The binder covered a patch of the bacterial DNA polymerase III epsilon subunit where a β-strand lies beside a helix, presenting exposed backbone, two aromatic rings and an aspartate.

Target sequence: MIDTYVAIDLETTGTNPAEDRIIEVGAAKVECGRVVSTFSTFVNPQISISPRITSLTGITDEDVAGAPVIADIIADMIAYTKDVPILGHNVIFDYSFIKKAAANSKLEYAKEGIDTLKIAQRILPDVPHKNLPALCEHFKIDPGKSHRALDDAISASKLYYALYAVNPEDEMFNKAMVLNYSVKKDSPITPAQKKYLTALAQYHNVAVTVPIDSMTKSQASRMIDGIIGQYGRIPVY

Starting nanobody (VHH): QVQLQESGGGLVQPGGSLRLSCAASGTTLSRKKMGWYRQAPGKERELVASIFRSGLPIYAESVEGRFTISRDNVKNTLYLQMNSLKPEDTAMYYCRDEDTDSWGQGTQVTVSS

Structure prediction before any mutation:
């Protein structure tokens, strides 16, 4: 089995690496099956954390206000994972956020991963719930404080060995898989979005503080959705 | 030439605290990955804590929650605050400049009942 890796978990403001941001990083370096060091920090996302995310993670605006921004630490995060695969429960999620952050800082990031969710799907086809808390309960693994990044990273590492104990002959334990995420460049705002956002802002008398012509598709979509959510749609007959 | 000088070691009872200092010359700590390592008799030297250029710390699992690494860029000094000390923390403690692989002479920490 591969027994030298970095277990990693992120807490984020949402599930879309193109739009959402990292708010906590937890990592544990494992050498020869033993945790040898840990890495843990809050990250200031520079946007408000929604009440829904605070309910899920326990992380508040106050927790992250004094924390570093992702641009200040991304190089160190990359260096911490150097020369070994990363491990996580649905690790493509964490990889995608890190790769997006790396690209935003003009840094390369390419990794192989060990995905405990994929291993569990192969080894435990008859277990109905394969989220990390459910599998920790199944194997009687103490999850620590669930939805805290370091505790979840360590739990994924423990789950890896519990899955190995179920079927140690499976070749999946001898290989890490190439992780693929294409960082999309945001396209410029489209003529249709410009027209709609302009009309929406004028109808509701909302000031747009970012020059509309300089927006990306994603920025325009978010602003359109925000105005609609707060003020409603323009009536169409 | 990088020179590192540790101080602050000594004898302490279990549950006690010590603060180690590492004074640096020939380098600026604010731009470097720095670390504390320890070596107990008959054992290999092991990581205790590191601090990245960003100020982000890394801790050995065995000291997580008990030890705090920090640096003072004005004094050009690296610190290790050690709380809740245990007999297994007994070792020679070394400061390391991770970028140049330069080591200090070490300071002895002894935790005895």
């Amino acid at each position: 089995m591969i027994d030298t890796y970095v277990a990693i978990d992120l807490e984020t403001t949402g599930t879309n690496p193109a739009e959402d941001r990292i708010i906590e990083v937890g990592a544990a370096k494992v050498e020869c099956g033993r945790v040898v060091s840990t890495f843990s920090t809050f990250v200031n996302p520079q946007i408000s954390i929604s009440p829904r995310i605070t309910s899920l993670t326990g992380i508040t605006d106050e927790d992250v206000a004094g924390a570093p921004v992702i641009a200040d630490i991304i190089a160190d995060m990359i260096a911490y994972t150097k020369d070994v695969p990363i491990l996580g429960h649905n690790v493509i999620f964490d990889y995608s956020f890190i790769k997006k952050a790396a690209a935003n800082s003009k840094l390369e990031y390419a990794k192989e991963g060990i995905d405990t969710l994929k291993i569990a799907q192969r080894i435990l086809p008859d277990v109905p719930h394969k989220n990390l808390p459910a599998l920790c309960e199944h194997f009687k693994i103490d999850p620590g404080k669930s939805h805290r990044a370091l505790d979840d990273a360590i739990s994924a590492s423990k789950l890896y060995y519990a899955l190995y104990a179920v079927n140690p002959e499976d070749e999946m334990f001898n290989k890490a898989m190439v992780l693929n995420y294409s960082v999309k460049k945001d396209s410029p705002i489209t003529p249709a979005q410009k027209k709609y956002l302009t009309a929406l802002a004028q109808y509701h008398n909302v000031a747009v503080t970012v020059p509309i012509d300089s927006m990306t598709k994603s920025q325009a979509s978010r602003m359109i959705d925000g105005i609609i959510g707060q003020y409603g749609r323009i009536p169409v007959y | 030439q990088v020179q590192l000088q540790e101080s602050g070691g000594g004898l302490v009872q279990p549950g006690g605290s010590l603060r180690l200092s590492c004074a640096a010359s020939g380098t600026t700590l604010s731009r470097k990955k720095m670390g504390w390592y320890r070596q107990a008799p008959g054992k290999e030297r092991e990581l205790v804590a590191s601090i990245f250029r960003s100020g982000l710390p890394i801790y050995a699992e065995s000291v997580e929650g008990r030890f705090t690494i920090s640096r003072d860029n004005v004094k050009n000094t690296l610190y290790l605050q050690m709380n809740s000390l245990k007999p297994e923390d007994t070792a020679m403690y070394y400061c390391r400049d991770e970028d140049t692989d330069s080591w200090g002479q070490g300071t002895q920490v002894t935790v005895s009942s």

None of these binders was made or assayed; all structures and binding effects are predictions. Numbering runs sequentially along each chain, without an antibody scheme.

At the start, CDR2 supplied most of the interface. Its F52, L56 and I58 lay over target F39, T41, D76 and Y80, its S54 hydrogen-bonded to target D76, and its Y59 paired backbone to backbone with target T38. From the framework, E61 touched target V35 and E64 hydrogen-bonded to target T38. Each mutant was built on the best design so far, called the parent sequence.

The first mutant, F to H at position 52 with I to S at position 58, scored below the starting design. The original side chains had covered target F39, D76 and Y80, whereas the mutant could not be placed reliably. Its more polar replacements probably suited the aromatic surface less well, and neither was kept.

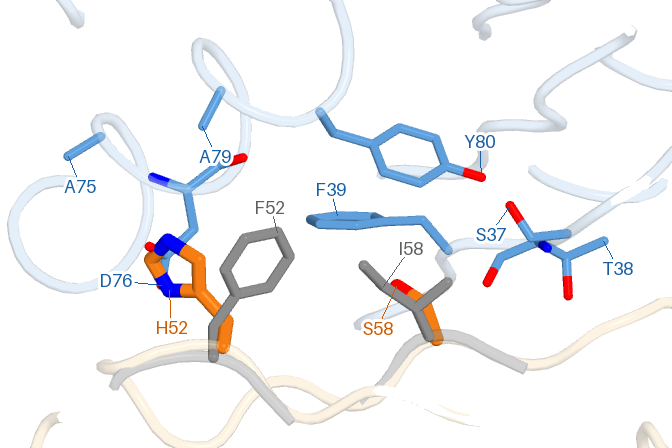
Binder substitutions F to H at 52 and I to S at 58 are overlaid on the earlier pose, old side chains gray and new orange, with target residues including F39, D76 and Y80 in blue. Here and below, any dashes link polar atoms that lie close in one sampled model; only those that persist from model to model count as bonds in the text.

Combining L to V at position 29, S to R at 30, F to Y at 52 and R to P at 53 had a positive predicted effect. Binder residues 29 and 30 made no lasting contact, and 53 still only grazed target D76. The ring at 52 stayed against target D76 but traded F39 for Y80, while binder I58 picked up target F39. Binder S54 added packing against target I73 and a backbone hydrogen bond to D76. Fuller coverage of the helix may explain the gain, though no substitution was isolated. This became the parent sequence.

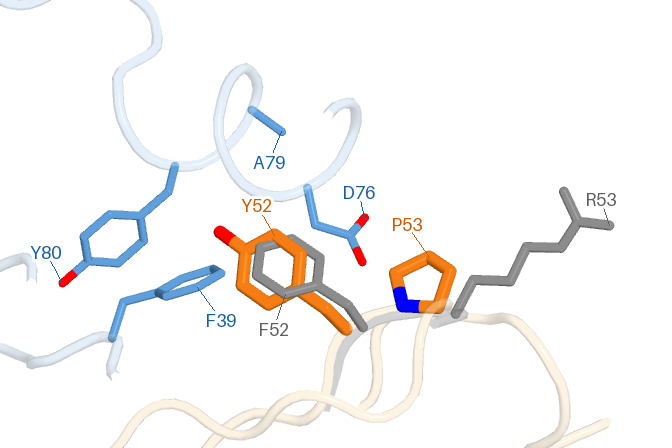
Binder substitutions F to Y at 52 and R to P at 53 appear with target F39, D76, A79 and Y80.

A mutant carrying T to L at position 28, K to I at 33, P to I at 57 and I to V at 58 underperformed badly in silico and was dropped. It had no dependable pose. Of the four original residues, only I58 had been firmly engaged, against target F39 and Y80, so shortening it is one possible cause.

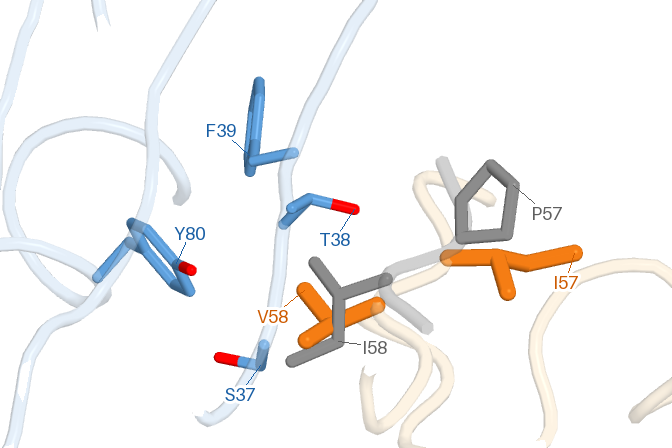
Binder substitutions P to I at 57 and I to V at 58 are shown with target T38, F39 and Y80.

With K to N at position 32 and S to R at 54, the predicted effect was neutral, and the parent sequence stayed. Binder residue 32 remained out of contact. The arginine lost serine's side-chain hydrogen bond to target D76 and its contact with I73, but lay against D76 and reached the backbone of target D72. Binder G55 and L56 gained backbone hydrogen bonds to that aspartate, although L56 left target T41. Gains and losses seemingly cancelled.

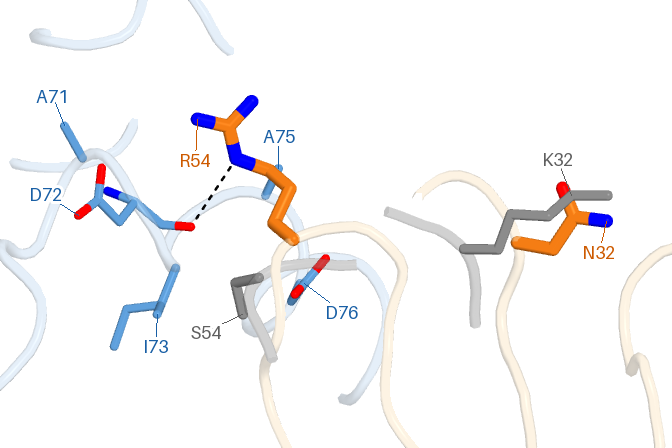
Binder substitutions S to R at 54 and K to N at 32 appear with target D72, I73 and D76.

Pairing K to N at position 32 with I to T at 58 scored far below the parent sequence. No clear binding mode emerged. Since the asparagine had just been tolerated, suspicion fell on threonine, which offers less hydrocarbon to target F39 and Y80.

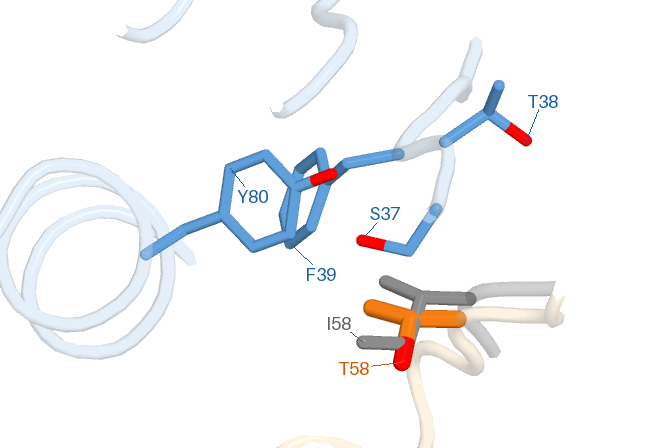
The binder's I to T at 58 is shown with target T38, F39 and Y80.

P to L at position 57 together with I to P at 58 outperformed the parent sequence in silico, and both were carried forward. Binder P58 preserved the packing against target F39 and Y80, binder L57 brushed target T38 and F39, and binder L56 gained contact with target D76. Proline sits well against aromatic rings and restrains the backbone, either of which could have helped.

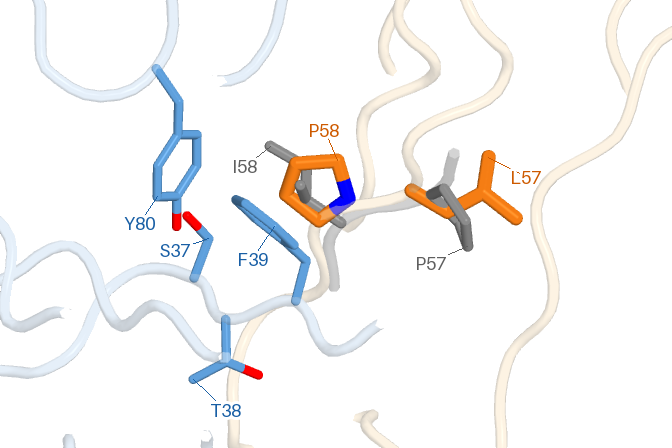
Binder substitutions P to L at 57 and I to P at 58 appear with target T38, F39 and Y80.

The predicted effect of Y to K at position 52, S to A at 54, L to Y at 57 and Y to D at 59 was strongly negative. The mutant found no convincing placement and was discarded. It lacked both the ring that had met target D76 and Y80 and the serine hydroxyl that had bonded to D76, plausibly costly losses.

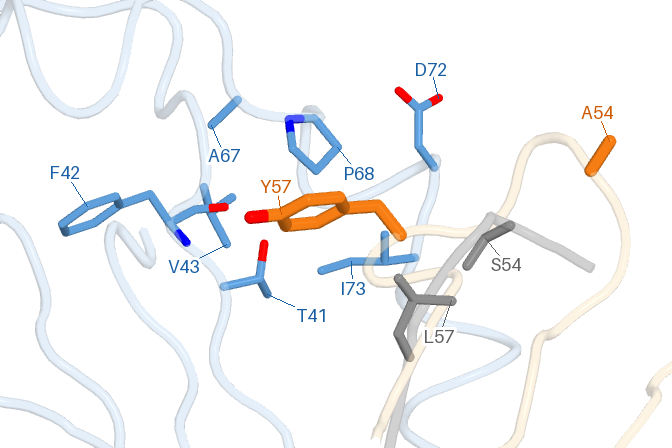
Binder substitutions S to A at 54 and L to Y at 57 are overlaid on the earlier pose, with target T41, D72 and I73.

S to T at position 54 with L to I at 56 underperformed the parent sequence in silico. The binder shifted: residue 54 lost its hold on target I73 and D76, and residue 56 left target F39 and D76 for I2. Both replacements branch at the β-carbon, which this turn may have accommodated poorly.

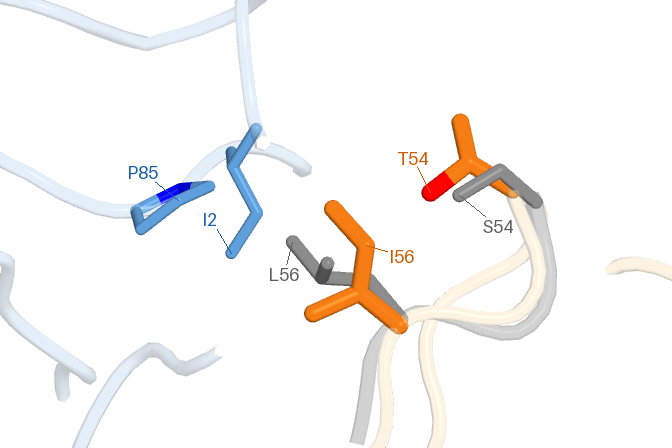
Binder substitutions S to T at 54 and L to I at 56 appear with target I2 and P85, the old binder overlaid on the new pose.

Next, Y to Q at position 52 and L to R at 57 scored far below the parent sequence, leaving the pose uncertain. Binder L57 had been marginal to the interface, so the likelier cause was exchanging the broad ring against target D76 and Y80 for a flexible amide.

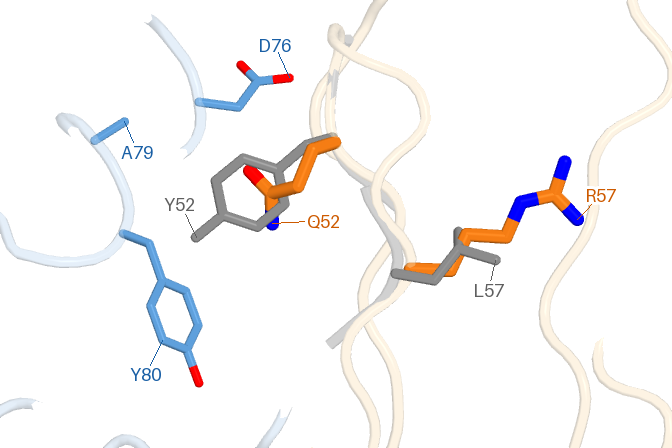
Binder substitutions Y to Q at 52 and L to R at 57 are overlaid on the earlier pose, with target D76, A79 and Y80.

For G to Y at position 55 with L to D at 56, the predicted effect was sharply negative, and the parent sequence stood. No reliable complex was modelled. Aspartate would put a negative charge where leucine had covered target F39 and the acidic D76, and replacing glycine may also have strained the turn.

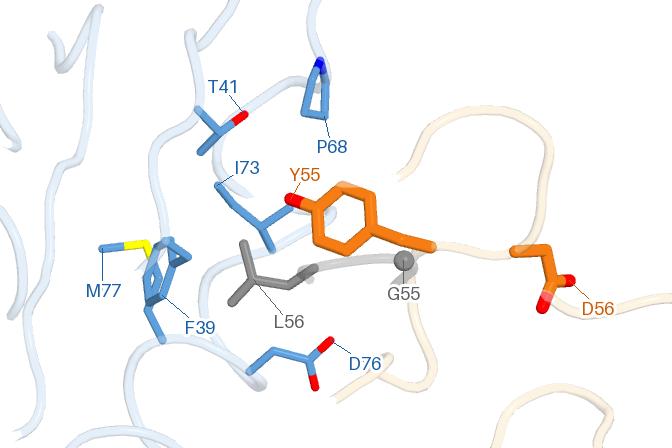
Binder substitutions G to Y at 55 and L to D at 56 are overlaid on the earlier pose, with target F39, I73 and D76.

Y to E at position 52 plus P to T at 58 greatly underperformed the parent sequence in silico. Both original residues had rested against target Y80, and the mutant had no settled pose. Repulsion between the glutamate and target D76 may have compounded the lost packing.

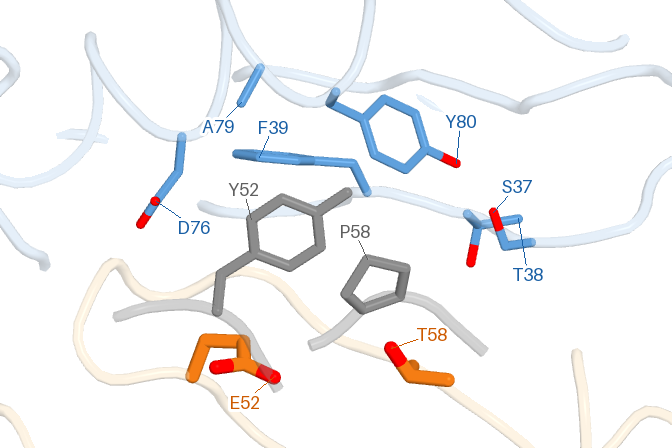
Binder substitutions Y to E at 52 and P to T at 58 appear with target F39, D76 and Y80.

The mutant with Y to V at position 52 and L to S at 57 scored far below the parent sequence. Its placement was unresolved. Valine is hydrophobic but was probably too short to span target D76 and Y80 as tyrosine had.

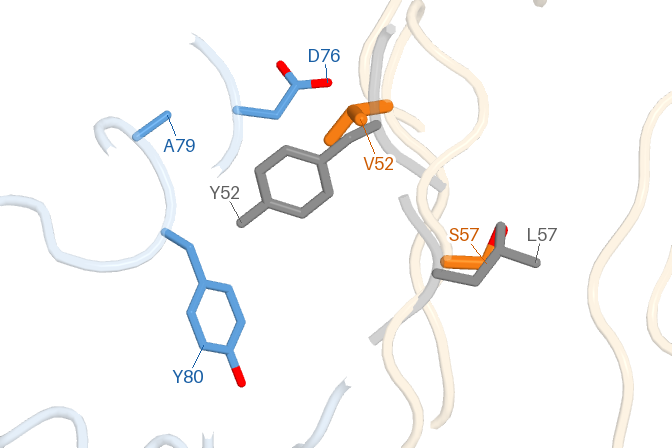
Binder substitutions Y to V at 52 and L to S at 57 are overlaid on the earlier pose, with target D76, A79 and Y80.

In CDR1, R to E at position 31 with K to I at 33 scored far above the parent sequence and replaced it. Neither original residue had made steady contact; E31 still made none, and I33 only grazed target A79. Elsewhere, binder Y52, S54 and E61 gained packing against target A79, D76 and T38, respectively. Less positive charge beside CDR2 might have helped it settle, but the contacts do not fully explain so large a gain. The same isoleucine had appeared in a rejected mutant, a reminder that grouped substitutions cannot be judged individually.

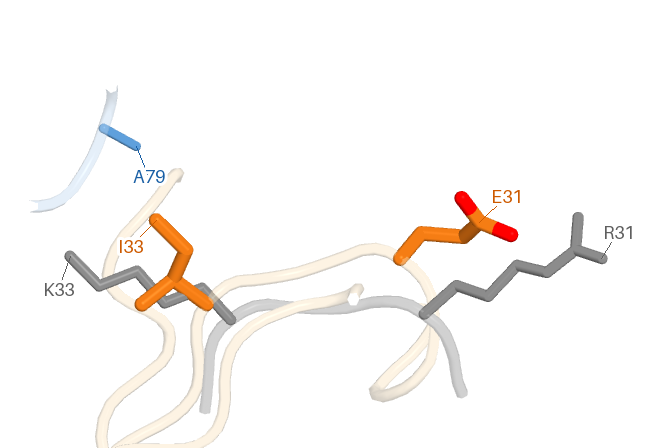
Binder substitutions R to E at 31 and K to I at 33 are shown with target A79.

G to N at position 55 with L to F at 57 had a large negative predicted effect and was not kept. The asparagine skimmed target P68, I73 and D76, the phenylalanine lost leucine's light contact with the target strand, and binder L56 traded target T41 for M77. These modest changes leave the drop largely unexplained, though the turn may need glycine's backbone freedom.

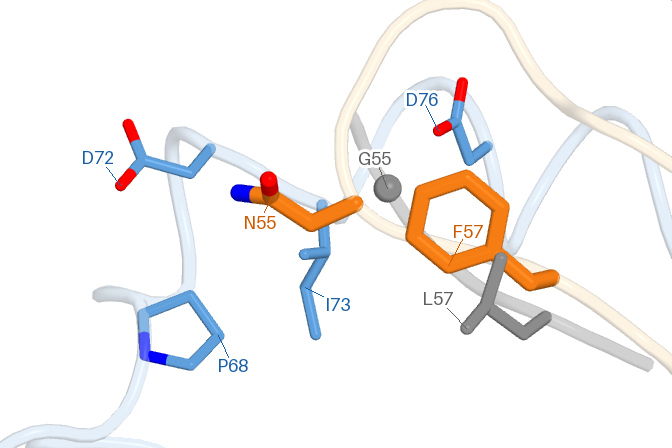
Binder substitutions G to N at 55 and L to F at 57 appear with target P68, I73 and D76.

Together, K to N at position 32, S to R at 54, L to I at 57 and P to T at 58 underperformed the parent sequence in silico. Threonine here retained contact with target F39 and Y80, so it could occupy the site. Binder R54 again gave up target I73 and the side-chain bond to D76, and binder L56 moved from target T41 to M77. New backbone bonds from binder G55 and L56 to target D76 apparently did not compensate, perhaps because proline's rigidity was also gone.

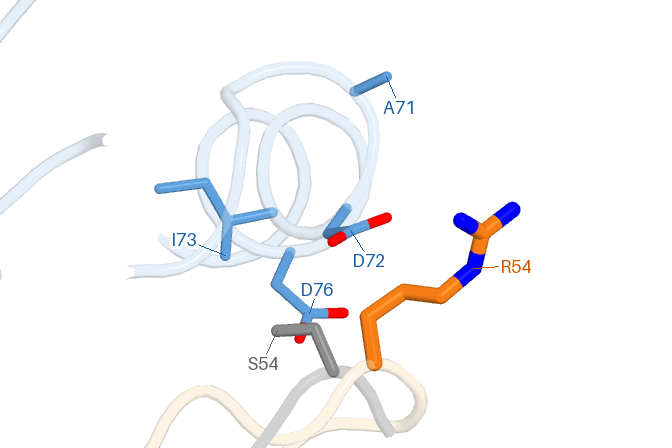
The binder's S to R at 54 is shown with target D72, I73 and D76.

The best design was therefore the mutant that introduced E31 and I33, while inheriting V29, R30, Y52, P53, L57 and P58. It scored far above the start, with a confidently predicted interface.

Final sequence: QVQLQESGGGLVQPGGSLRLSCAASGTTVREKIMGWYRQAPGKERELVASIYPSGLLPYAESVEGRFTISRDNVKNTLYLQMNSLKPEDTAMYYCRDEDTDSWGQGTQVTVSS

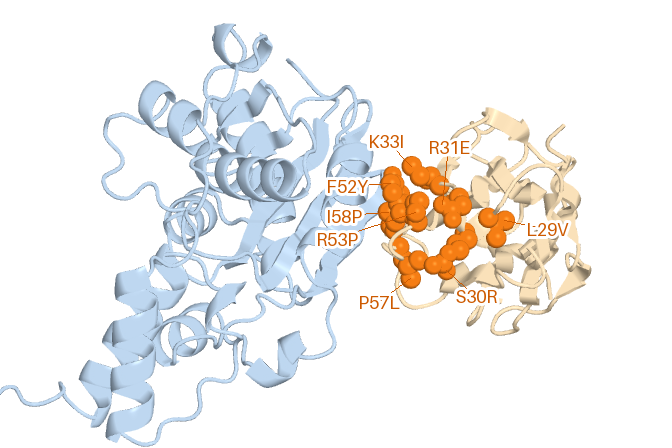
The whole final complex shows the target in pale blue and the binder in pale orange, with side chains that differ from the start as orange spheres.

For this target, the predictions favored an interface carried by CDR2: tyrosine at binder position 52 against target D76, A79 and Y80; a small hydrogen-bonding serine at 54 for target D76, with arginine tolerated in one setting; leucine at 56 across target F39, T41, I73 and D76; and a nonpolar residue at 58, preferably proline following L57, against target F39 and Y80. The backbone of binder Y59 held the target strand at T38, supported by framework E61. They also favored glycine at 55 and the E31 and I33 pair in CDR1. The changes to avoid, all inferred from combined substitutions, were removing the six-membered ring at 52, adding a side chain at 55, placing an acid at 52 or 56, introducing β-branching at 54 and 56 together, and putting serine, threonine or valine at 58.